Editing a nanobody against a secreted actinomycete protein

The target is a secreted protein from Actinomycetes, possibly a single domain of it: MSERTTLMCYNDNHGYGWRHVDLFVHDAEGRELNWVHWQAPADGPDVADEVTARVEPRLKRTSEWRHAVSAGGVDYWEADAAWEDE

The starting nanobody and first baseline, numbered sequentially like the target: QVKLEESGGGLVQAGRSLRLSCAASEHSSSIAAMGWFRQAPGKERESVAVIYLRSGSTSYADSVKGRFTISRDNAKKTLYLQMNSLKPEDTAVYYCAALYKPPDGYVSWGQGTQVTVSS

Modelled complex:
Amino acid sequence: MSERTTLMCYNDNHGYGWRHVDLFVHDAEGRELNWVHWQAPADGPDVADEVTARVEPRLKRTSEWRHAVSAGGVDYWEADAAWEDE
Amino acid sequence: QVKLEESGGGLVQAGRSLRLSCAASEHSSSIAAMGWFRQAPGKERESVAVIYLRSGSTSYADSVKGRFTISRDNAKKTLYLQMNSLKPEDTAVYYCAALYKPPDGYVSWGQGTQVTVSS
Repeated sequence: MSERTTLMCYNDNHGYGWRHVDLFVHDAEGRELNWVHWQAPADGPDVADEVTARVEPRLKRTSEWRHAVSAGGVDYWEADAAWEDE
Repeated sequence: QVKLEESGGGLVQAGRSLRLSCAASEHSSSIAAMGWFRQAPGKERESVAVIYLRSGSTSYADSVKGRFTISRDNAKKTLYLQMNSLKPEDTAVYYCAALYKPPDGYVSWGQGTQVTVSS
């Protein structure tokens, strides 16, 4: 019923040069309904906010960035998001 | 984890072309990007080309821009690297790689394929 929109961003902890921001949409059961992404010029949440504002100016982060470390040892952050207008 | 198998490497004269292939054992919905790395003797492994699977956008190392092209087939089971205008400095072991999204967030590596460019 309710969809949840989230943003995810990363550090390039291993130096691979692969940097991006993910936008996910999940249903109420946590099933992935959509996944898109765009490249980021540098690591971390501040740059993720900057690039997101440029690429999708009507998309707003609605929560603090929540930090975690992946099984592969990558620092990543997740946050809630919503579209600012219709 | 996806199993990656590279092929297409070999010995080639400078100025000529090779096409590398990377077969994936399965399609995984958790892979965010795939790409090619290379490692020459005595050097660190370096990124050569990447394709982001949800946008199709690509990025290349400066040393290969305009000469190399990364692509995927229509079935999205095979990743390619078209290498044109090869130079002796392109000599390296080339690795196919797949980056998983969190919570996994690790990279799966192929075994590598040797490319040797003679002058």

All structures are computed, and the binding verdicts are estimates drawn from their interfaces rather than measurements.

Q: What would you expect p.Tyr52Phe/p.Ser55Asp, in the nanobody's CDR2, to do to binding strength, if anything?

A: Probably weaken it, so the baseline stays. Tyr52 hydrogen-bonds to the backbone of target Arg19 and lies against His20, His37 and Gln39, while Ser55 only grazes target His37. The variant has no reliable pose. Losing the tyrosine hydroxyl may matter, but so may the added charge.

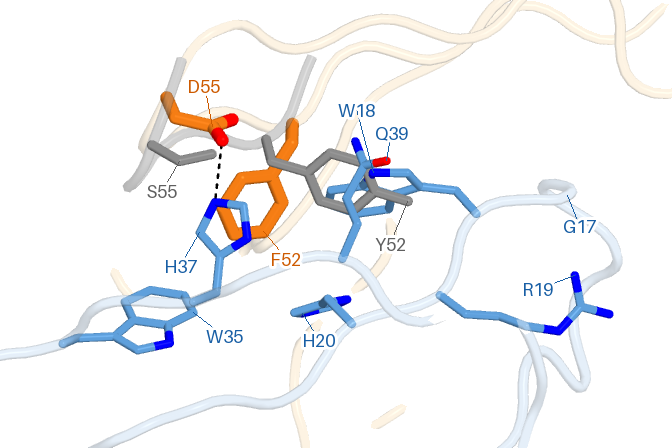
The p.Tyr52Phe/p.Ser55Asp edits near target Arg19, His20 and His37, with old side chains gray, new ones orange and target residues blue. Only one of the repeated predictions is pictured each time, with dashes for its possible hydrogen bonds; the text goes by what most predictions agree on, which may be fewer bonds.

Q: Which way does p.Ser29Tyr/p.Pro102Phe, in CDR1 and CDR3, shift predicted affinity?

A: Upward; affinity likely rises, and this becomes the baseline. Position 29 merely brushes target Trp35 either way. Pro102 meets target Met8, Tyr10 and Tyr76, whereas Phe102 meets Tyr10, Ser70, Val74 and Tyr76, a largely aromatic and nonpolar patch that plausibly suits a phenyl ring. Binder Arg54 also trades its salt bridge with target Glu32 for a hydrogen bond to the Trp35 backbone. Neither edit can claim sole credit.

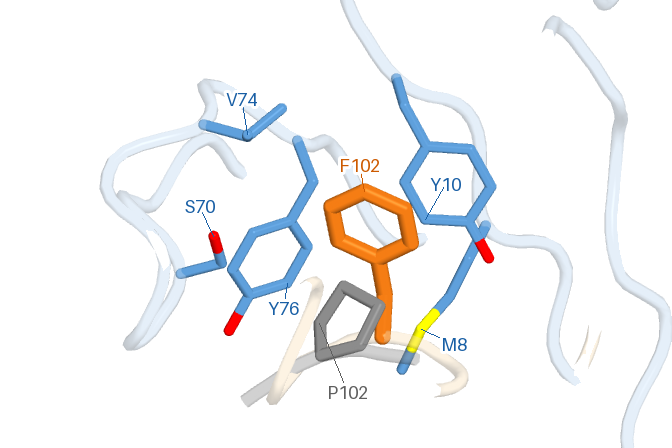
The p.Pro102Phe edit among target Met8, Tyr10, Ser70, Val74 and Tyr76.

Q: Pick the word for predicted binding with p.Arg54Glu, in CDR2: stronger or weaker?

A: Much weaker; the baseline holds. Arg54 lies along target Trp35, Val36 and His37, hydrogen-bonding to the Trp35 backbone through its side chain and to His37 through its own backbone. Glutamate yields no trustworthy pose, perhaps because it is shorter and cannot donate that side-chain bond.

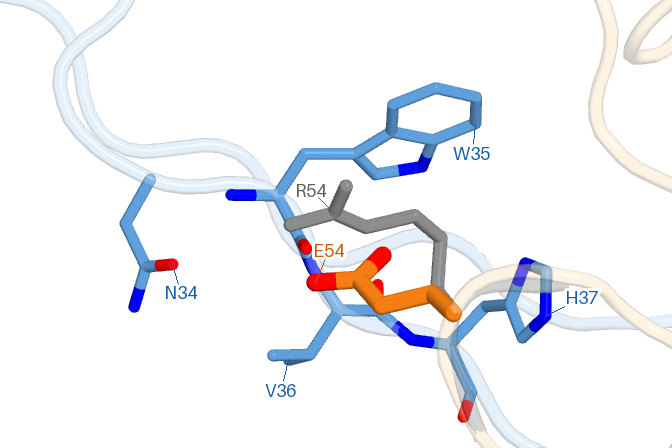
The p.Arg54Glu variant laid onto the baseline pose, beside target Trp35, Val36 and His37.

Q: What do you expect p.Tyr52Asp, also in CDR2, to do to binding?

A: Probably weaken it greatly, and we discard it. Tyr52 touches target Trp18, Arg19, His20, His37 and Gln39; with aspartate, the model finds no convincing placement. A small charged group presumably can neither cover that surface nor reach the Arg19 backbone.

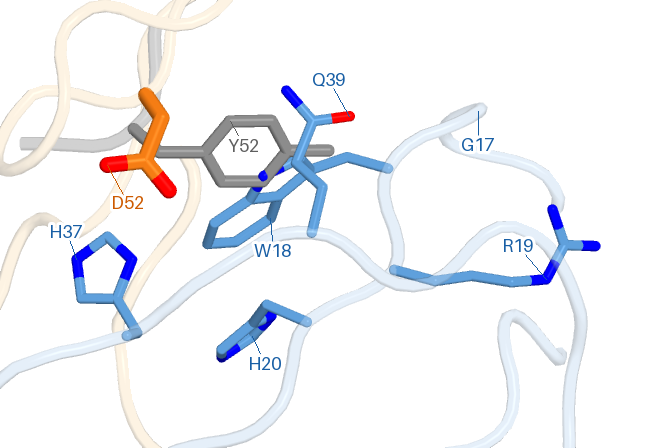
The p.Tyr52Asp edit near target Trp18, Arg19, His20, His37 and Gln39.

Q: Predict the direction in which p.Arg54Gln moves affinity.

A: Downward; affinity likely drops sharply, leaving the baseline in place. Gln54 hydrogen-bonds to target Glu32 instead of following Trp35 to His37, and the backbone bonds from binder Ser55 and Thr58 to the target vanish. Since a neutral residue also fares badly, glutamate's negative charge is unlikely to be the whole story.

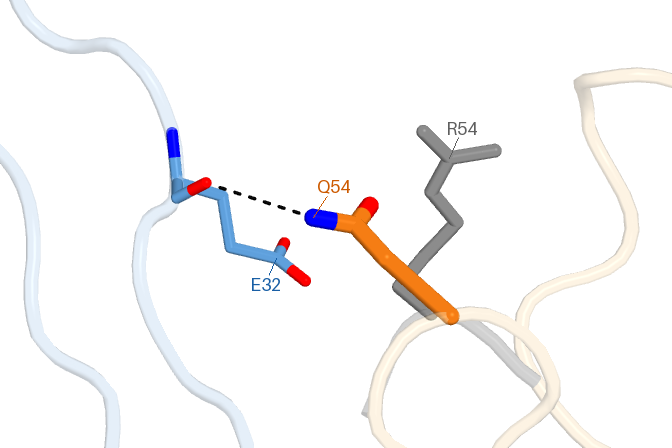
The p.Arg54Gln edit near target Glu32, with the old binder laid onto the new pose.

Q: Is the p.Ala32Val design, edited in CDR1, predicted to bind more strongly or more weakly?

A: More weakly, so alanine stays. Valine keeps alanine's contact with target Trp35 and adds His20, but binder Tyr52 leaves target Arg19 and binder Arg54 leaves target Val36. The branched side chain may nudge CDR2 out of position.

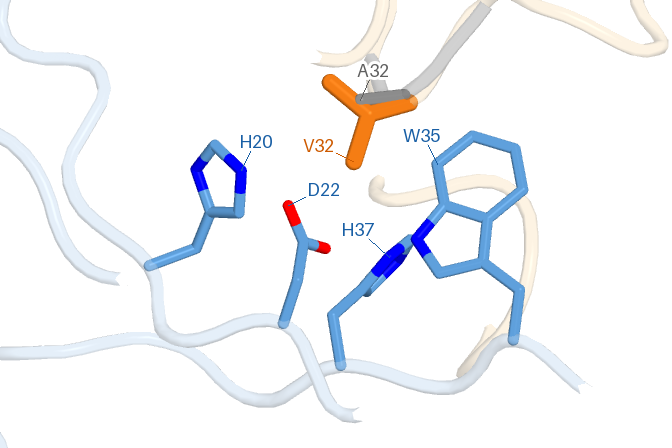
The p.Ala32Val edit beside target His20 and Trp35.

Q: Tell me what you would expect from p.Asp104Leu, in CDR3.

A: Probably weaker binding, and the baseline stands. Asp104 makes backbone-to-backbone hydrogen bonds with target Ala71 and Gly72, while Leu104 has no lasting contact. Leucine has the same backbone atoms, so aspartate may help by shaping the loop.

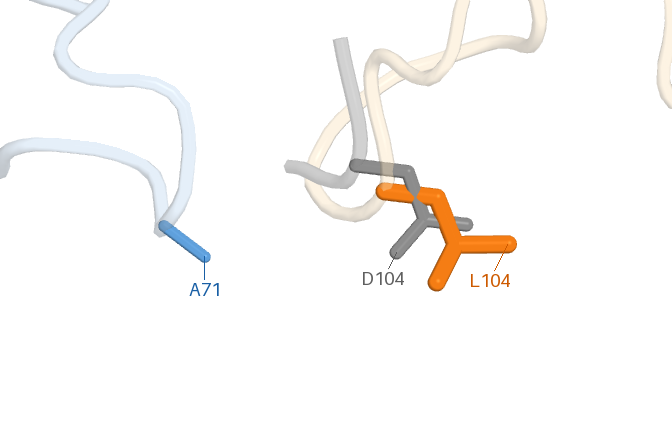
The p.Asp104Leu edit near target Ala71.

Q: In which direction does p.Pro103Leu, next door, send predicted affinity?

A: Downward, so we retain proline. Pro103 rests on target Tyr76 and shares a backbone hydrogen bond with Ala71. Leu103 holds neither, and binder Phe102 slips off target Tyr10. Proline's rigid ring probably presets this turn.

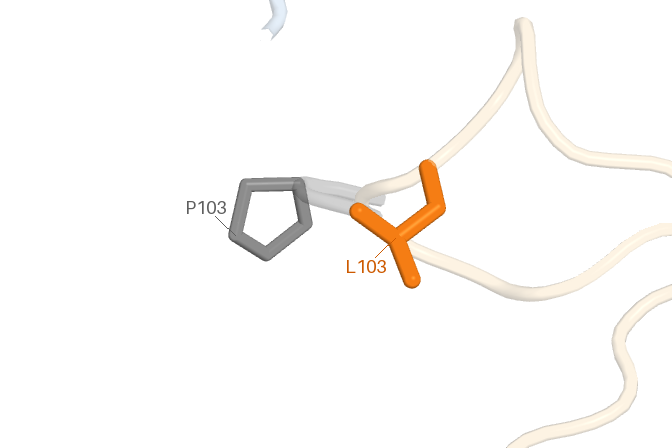
The p.Pro103Leu edit, with the old binder laid onto the new pose and no target residue near enough to draw.

Q: Stronger or weaker: what is your prediction for p.Leu53Ser/p.Lys101Glu, in CDR2 and CDR3?

A: Far weaker in the model; the baseline is unchanged. Leu53 hardly reaches target His37, but Lys101 lies against target Phe24 and Trp35 and forms a salt bridge with Glu32. No dependable pose emerges. Repulsion between two glutamates is a natural suspect, though the pairing leaves that unproven.

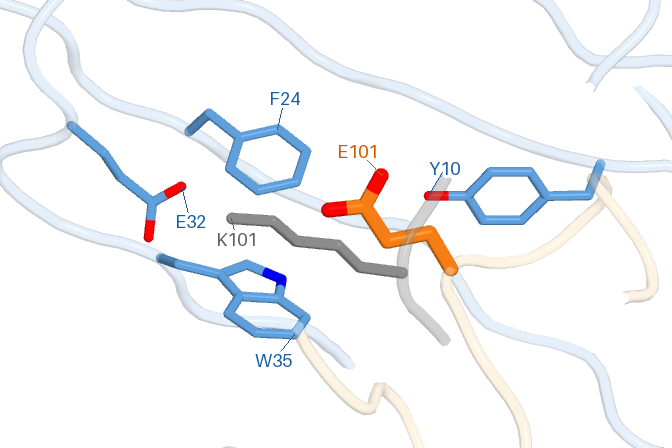
The p.Lys101Glu edit laid onto the baseline pose, among target Tyr10, Phe24, Glu32 and Trp35.

Q: What would you expect p.Ser30Val, in CDR1, to do to binding, if anything?

A: Probably weaken it, so it is dropped. Valine settles against target Trp35, which serine only skims, but binder Ala33 and Ser47 lose their contacts with target Trp18, and binder Arg54 loses Val36. The local gain seems to cost fit elsewhere.

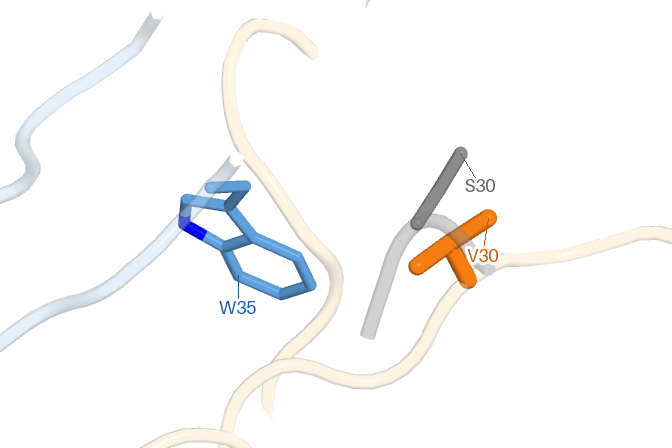
The p.Ser30Val edit beside target Trp35.

Q: Predict how affinity shifts with p.Arg54Asn/p.Pro103Gly, in CDR2 and CDR3.

A: It likely falls steeply, and the baseline remains. Arg54's hold on target Trp35 to His37 and Pro103's on Ala71 and Tyr76 give way to an uncertain pose. Asparagine is short and glycine flexible, so either could be responsible.

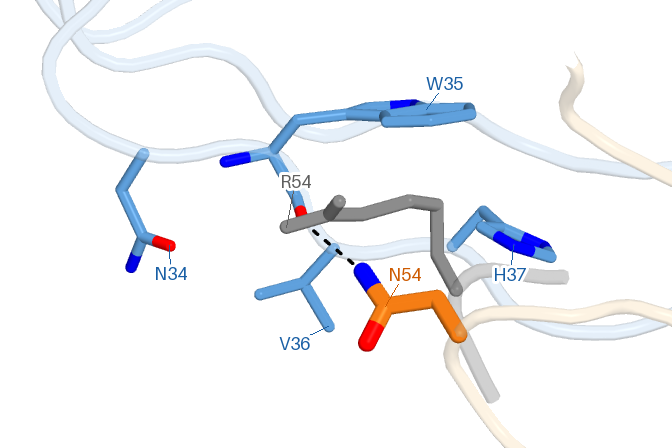
The p.Arg54Asn edit beside target Trp35, Val36 and His37.

Q: Choose a word for predicted binding with p.Tyr106Lys, in CDR3: stronger or weaker?

A: Stronger, giving us a new baseline. Tyr106 has no persistent contact, whereas Lys106 lies against target Ala71 and Gly72. No salt bridge appears, so the gain may come from a flexible chain fitting along this loop, despite lost hydrogen bonds from binder Ser47 and Ser55.

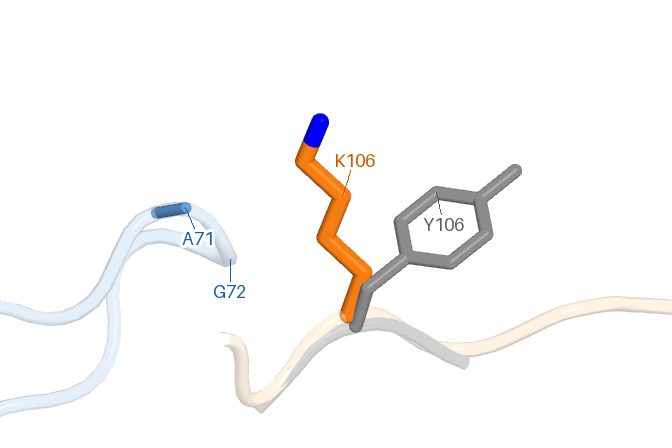
The p.Tyr106Lys edit beside target Ala71 and Gly72.

Q: What effect on binding do you expect from p.Ser55His/p.Leu99Met, in CDR2 and CDR3?

A: Probably a severe weakening, so neither edit is kept. His55 presses on target Val36 and His37, where serine only grazes His37, and Met99 contacts target Trp18 just as leucine does. These contacts do not explain the drop.

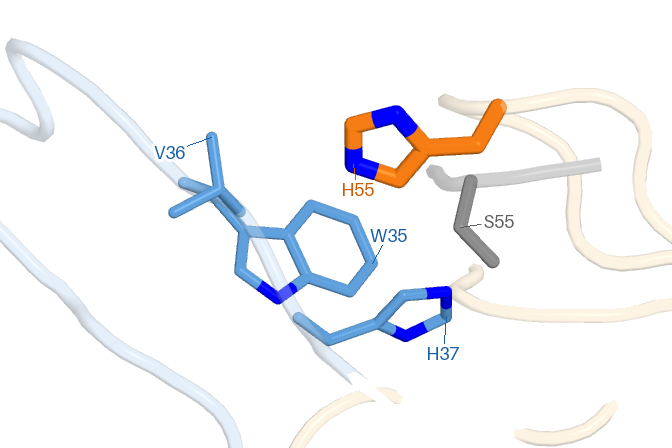
The p.Ser55His edit near target Trp35, Val36 and His37.

Q: Which way, if any, does p.Leu53Thr in CDR2 move predicted affinity?

A: Neither way; affinity is likely about the same, and the baseline stays. Leucine brushes target His37, and threonine brushes Trp35 and His37. This position seems peripheral, which points toward p.Lys101Glu in the earlier pair, although serine itself remains untested alone.

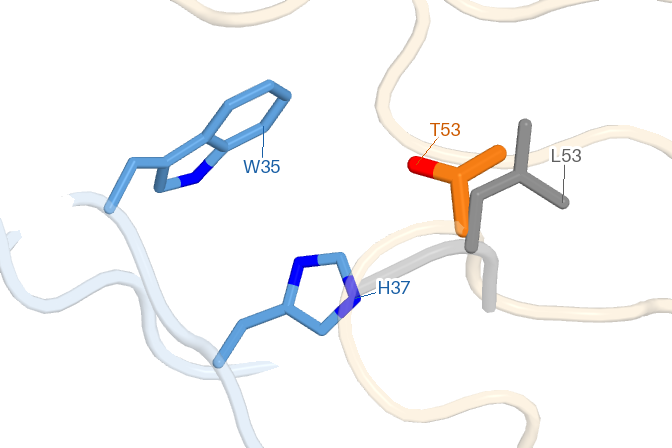
The p.Leu53Thr edit near target Trp35 and His37.

Q: Is p.Val50Ala/p.Phe102Trp, in CDR2 and CDR3, predicted to bind more tightly or less?

A: Much less tightly, and we set it aside. Ala50 nearly loses valine's contact with target Trp18. Trp102 keeps phenylalanine's partners and adds target Met8, yet binder Ser57 loses its hydrogen bond to target Gln39. A gap at 50, crowding at 102, or both could be to blame.

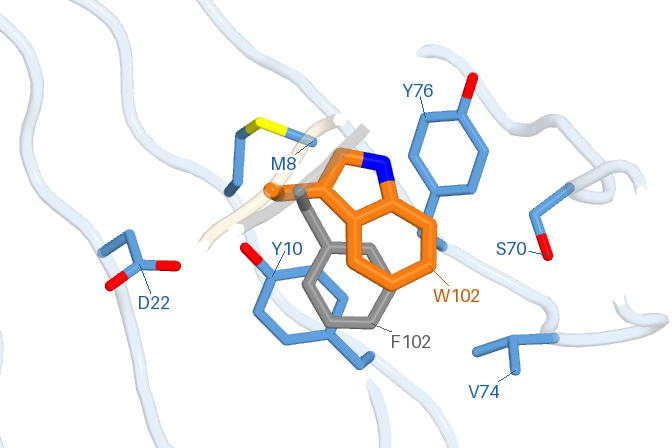
The p.Phe102Trp edit among target Met8, Tyr10, Val74 and Tyr76.

Q: What would you expect p.Val107Thr, in CDR3, to do to binding strength?

A: Probably strengthen it, and the baseline takes this edit. Valine touches target Tyr16; threonine keeps that contact, reaches Trp18 and hydrogen-bonds to it. The two are similar in shape, so the hydroxyl apparently adds a bond without demanding more room.

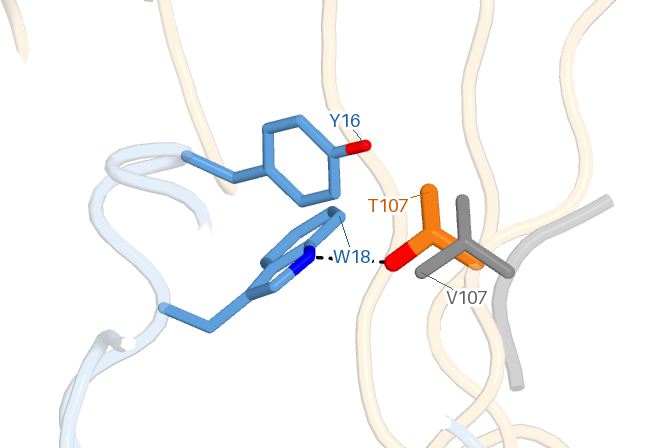
The p.Val107Thr edit beside target Tyr16 and Trp18.

Q: Predict the direction of affinity for p.Ala33Met/p.Gly105Phe, in CDR1 and CDR3.

A: Likely downward; the baseline holds. Met33 adds target His20 to alanine's contact with Trp18, and Phe105 lies on target Tyr10, His20 and Val74, where glycine scarcely meets the surface. Meanwhile binder Tyr52, Arg54 and Ser57 each lose a contact, suggesting that the added bulk displaces CDR2.

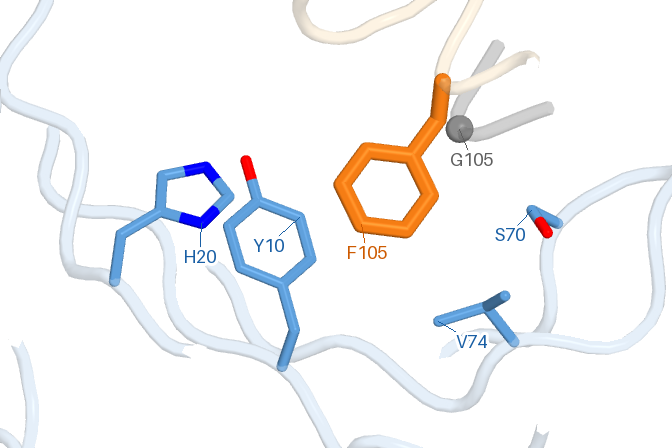
The p.Gly105Phe edit among target Tyr10, His20, Ser70 and Val74.

Q: Which word fits predicted binding for p.Tyr52Trp/p.Phe102Pro, in CDR2 and CDR3: stronger or weaker?

A: Weaker, by a wide margin, so both edits are discarded. Trp52 still lies on target His20, His37 and Gln39 but lacks tyrosine's bond to the Arg19 backbone. Pro102 touches target Met8 and Tyr10, giving up Ser70, Val74 and Tyr76. Either loss could contribute.

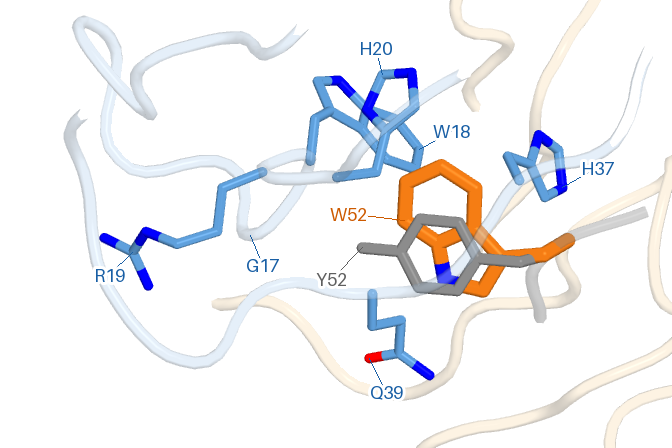
The p.Tyr52Trp edit near target Trp18, Arg19, His20, His37 and Gln39.

The best design carries p.Ser29Tyr/p.Pro102Phe/p.Tyr106Lys/p.Val107Thr and is predicted to bind far better than the start, with a confidently modelled interface: QVKLEESGGGLVQAGRSLRLSCAASEHSYSIAAMGWFRQAPGKERESVAVIYLRSGSTSYADSVKGRFTISRDNAKKTLYLQMNSLKPEDTAVYYCAALYKFPDGKTSWGQGTQVTVSS

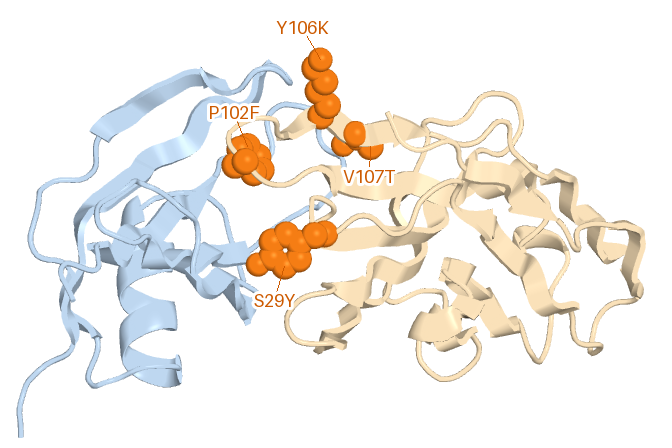
The final complex, with the target pale blue, the binder pale orange and side chains that differ from the start as orange spheres.

What does this target want? In CDR2, the predictions favor tyrosine at 52, offering a ring and a hydrogen bond to the target's Arg19 backbone, and arginine at 54, a long donor lying along target Trp35 to His37. In CDR3, they favor lysine at 101 opposite target Glu32, phenylalanine at 102 on the patch around target Tyr10 and Tyr76, and Pro103, Asp104 and Lys106 against the target's Ala71 and Gly72. Around target Tyr16 and Trp18, they favor nonpolar cover from binder Phe37, Val50, Leu99 and Trp109, with a small hydroxyl-bearing threonine at 107.

The predictions argue against replacing Tyr52, Arg54, Pro103 or Asp104, and against valine at 30 or 32. With less certainty, since those edits come in pairs, they also disfavor an acid at 101 and added bulk at 33, 55 or 105. Extra contacts appear to be worth little when they unsettle the existing fit.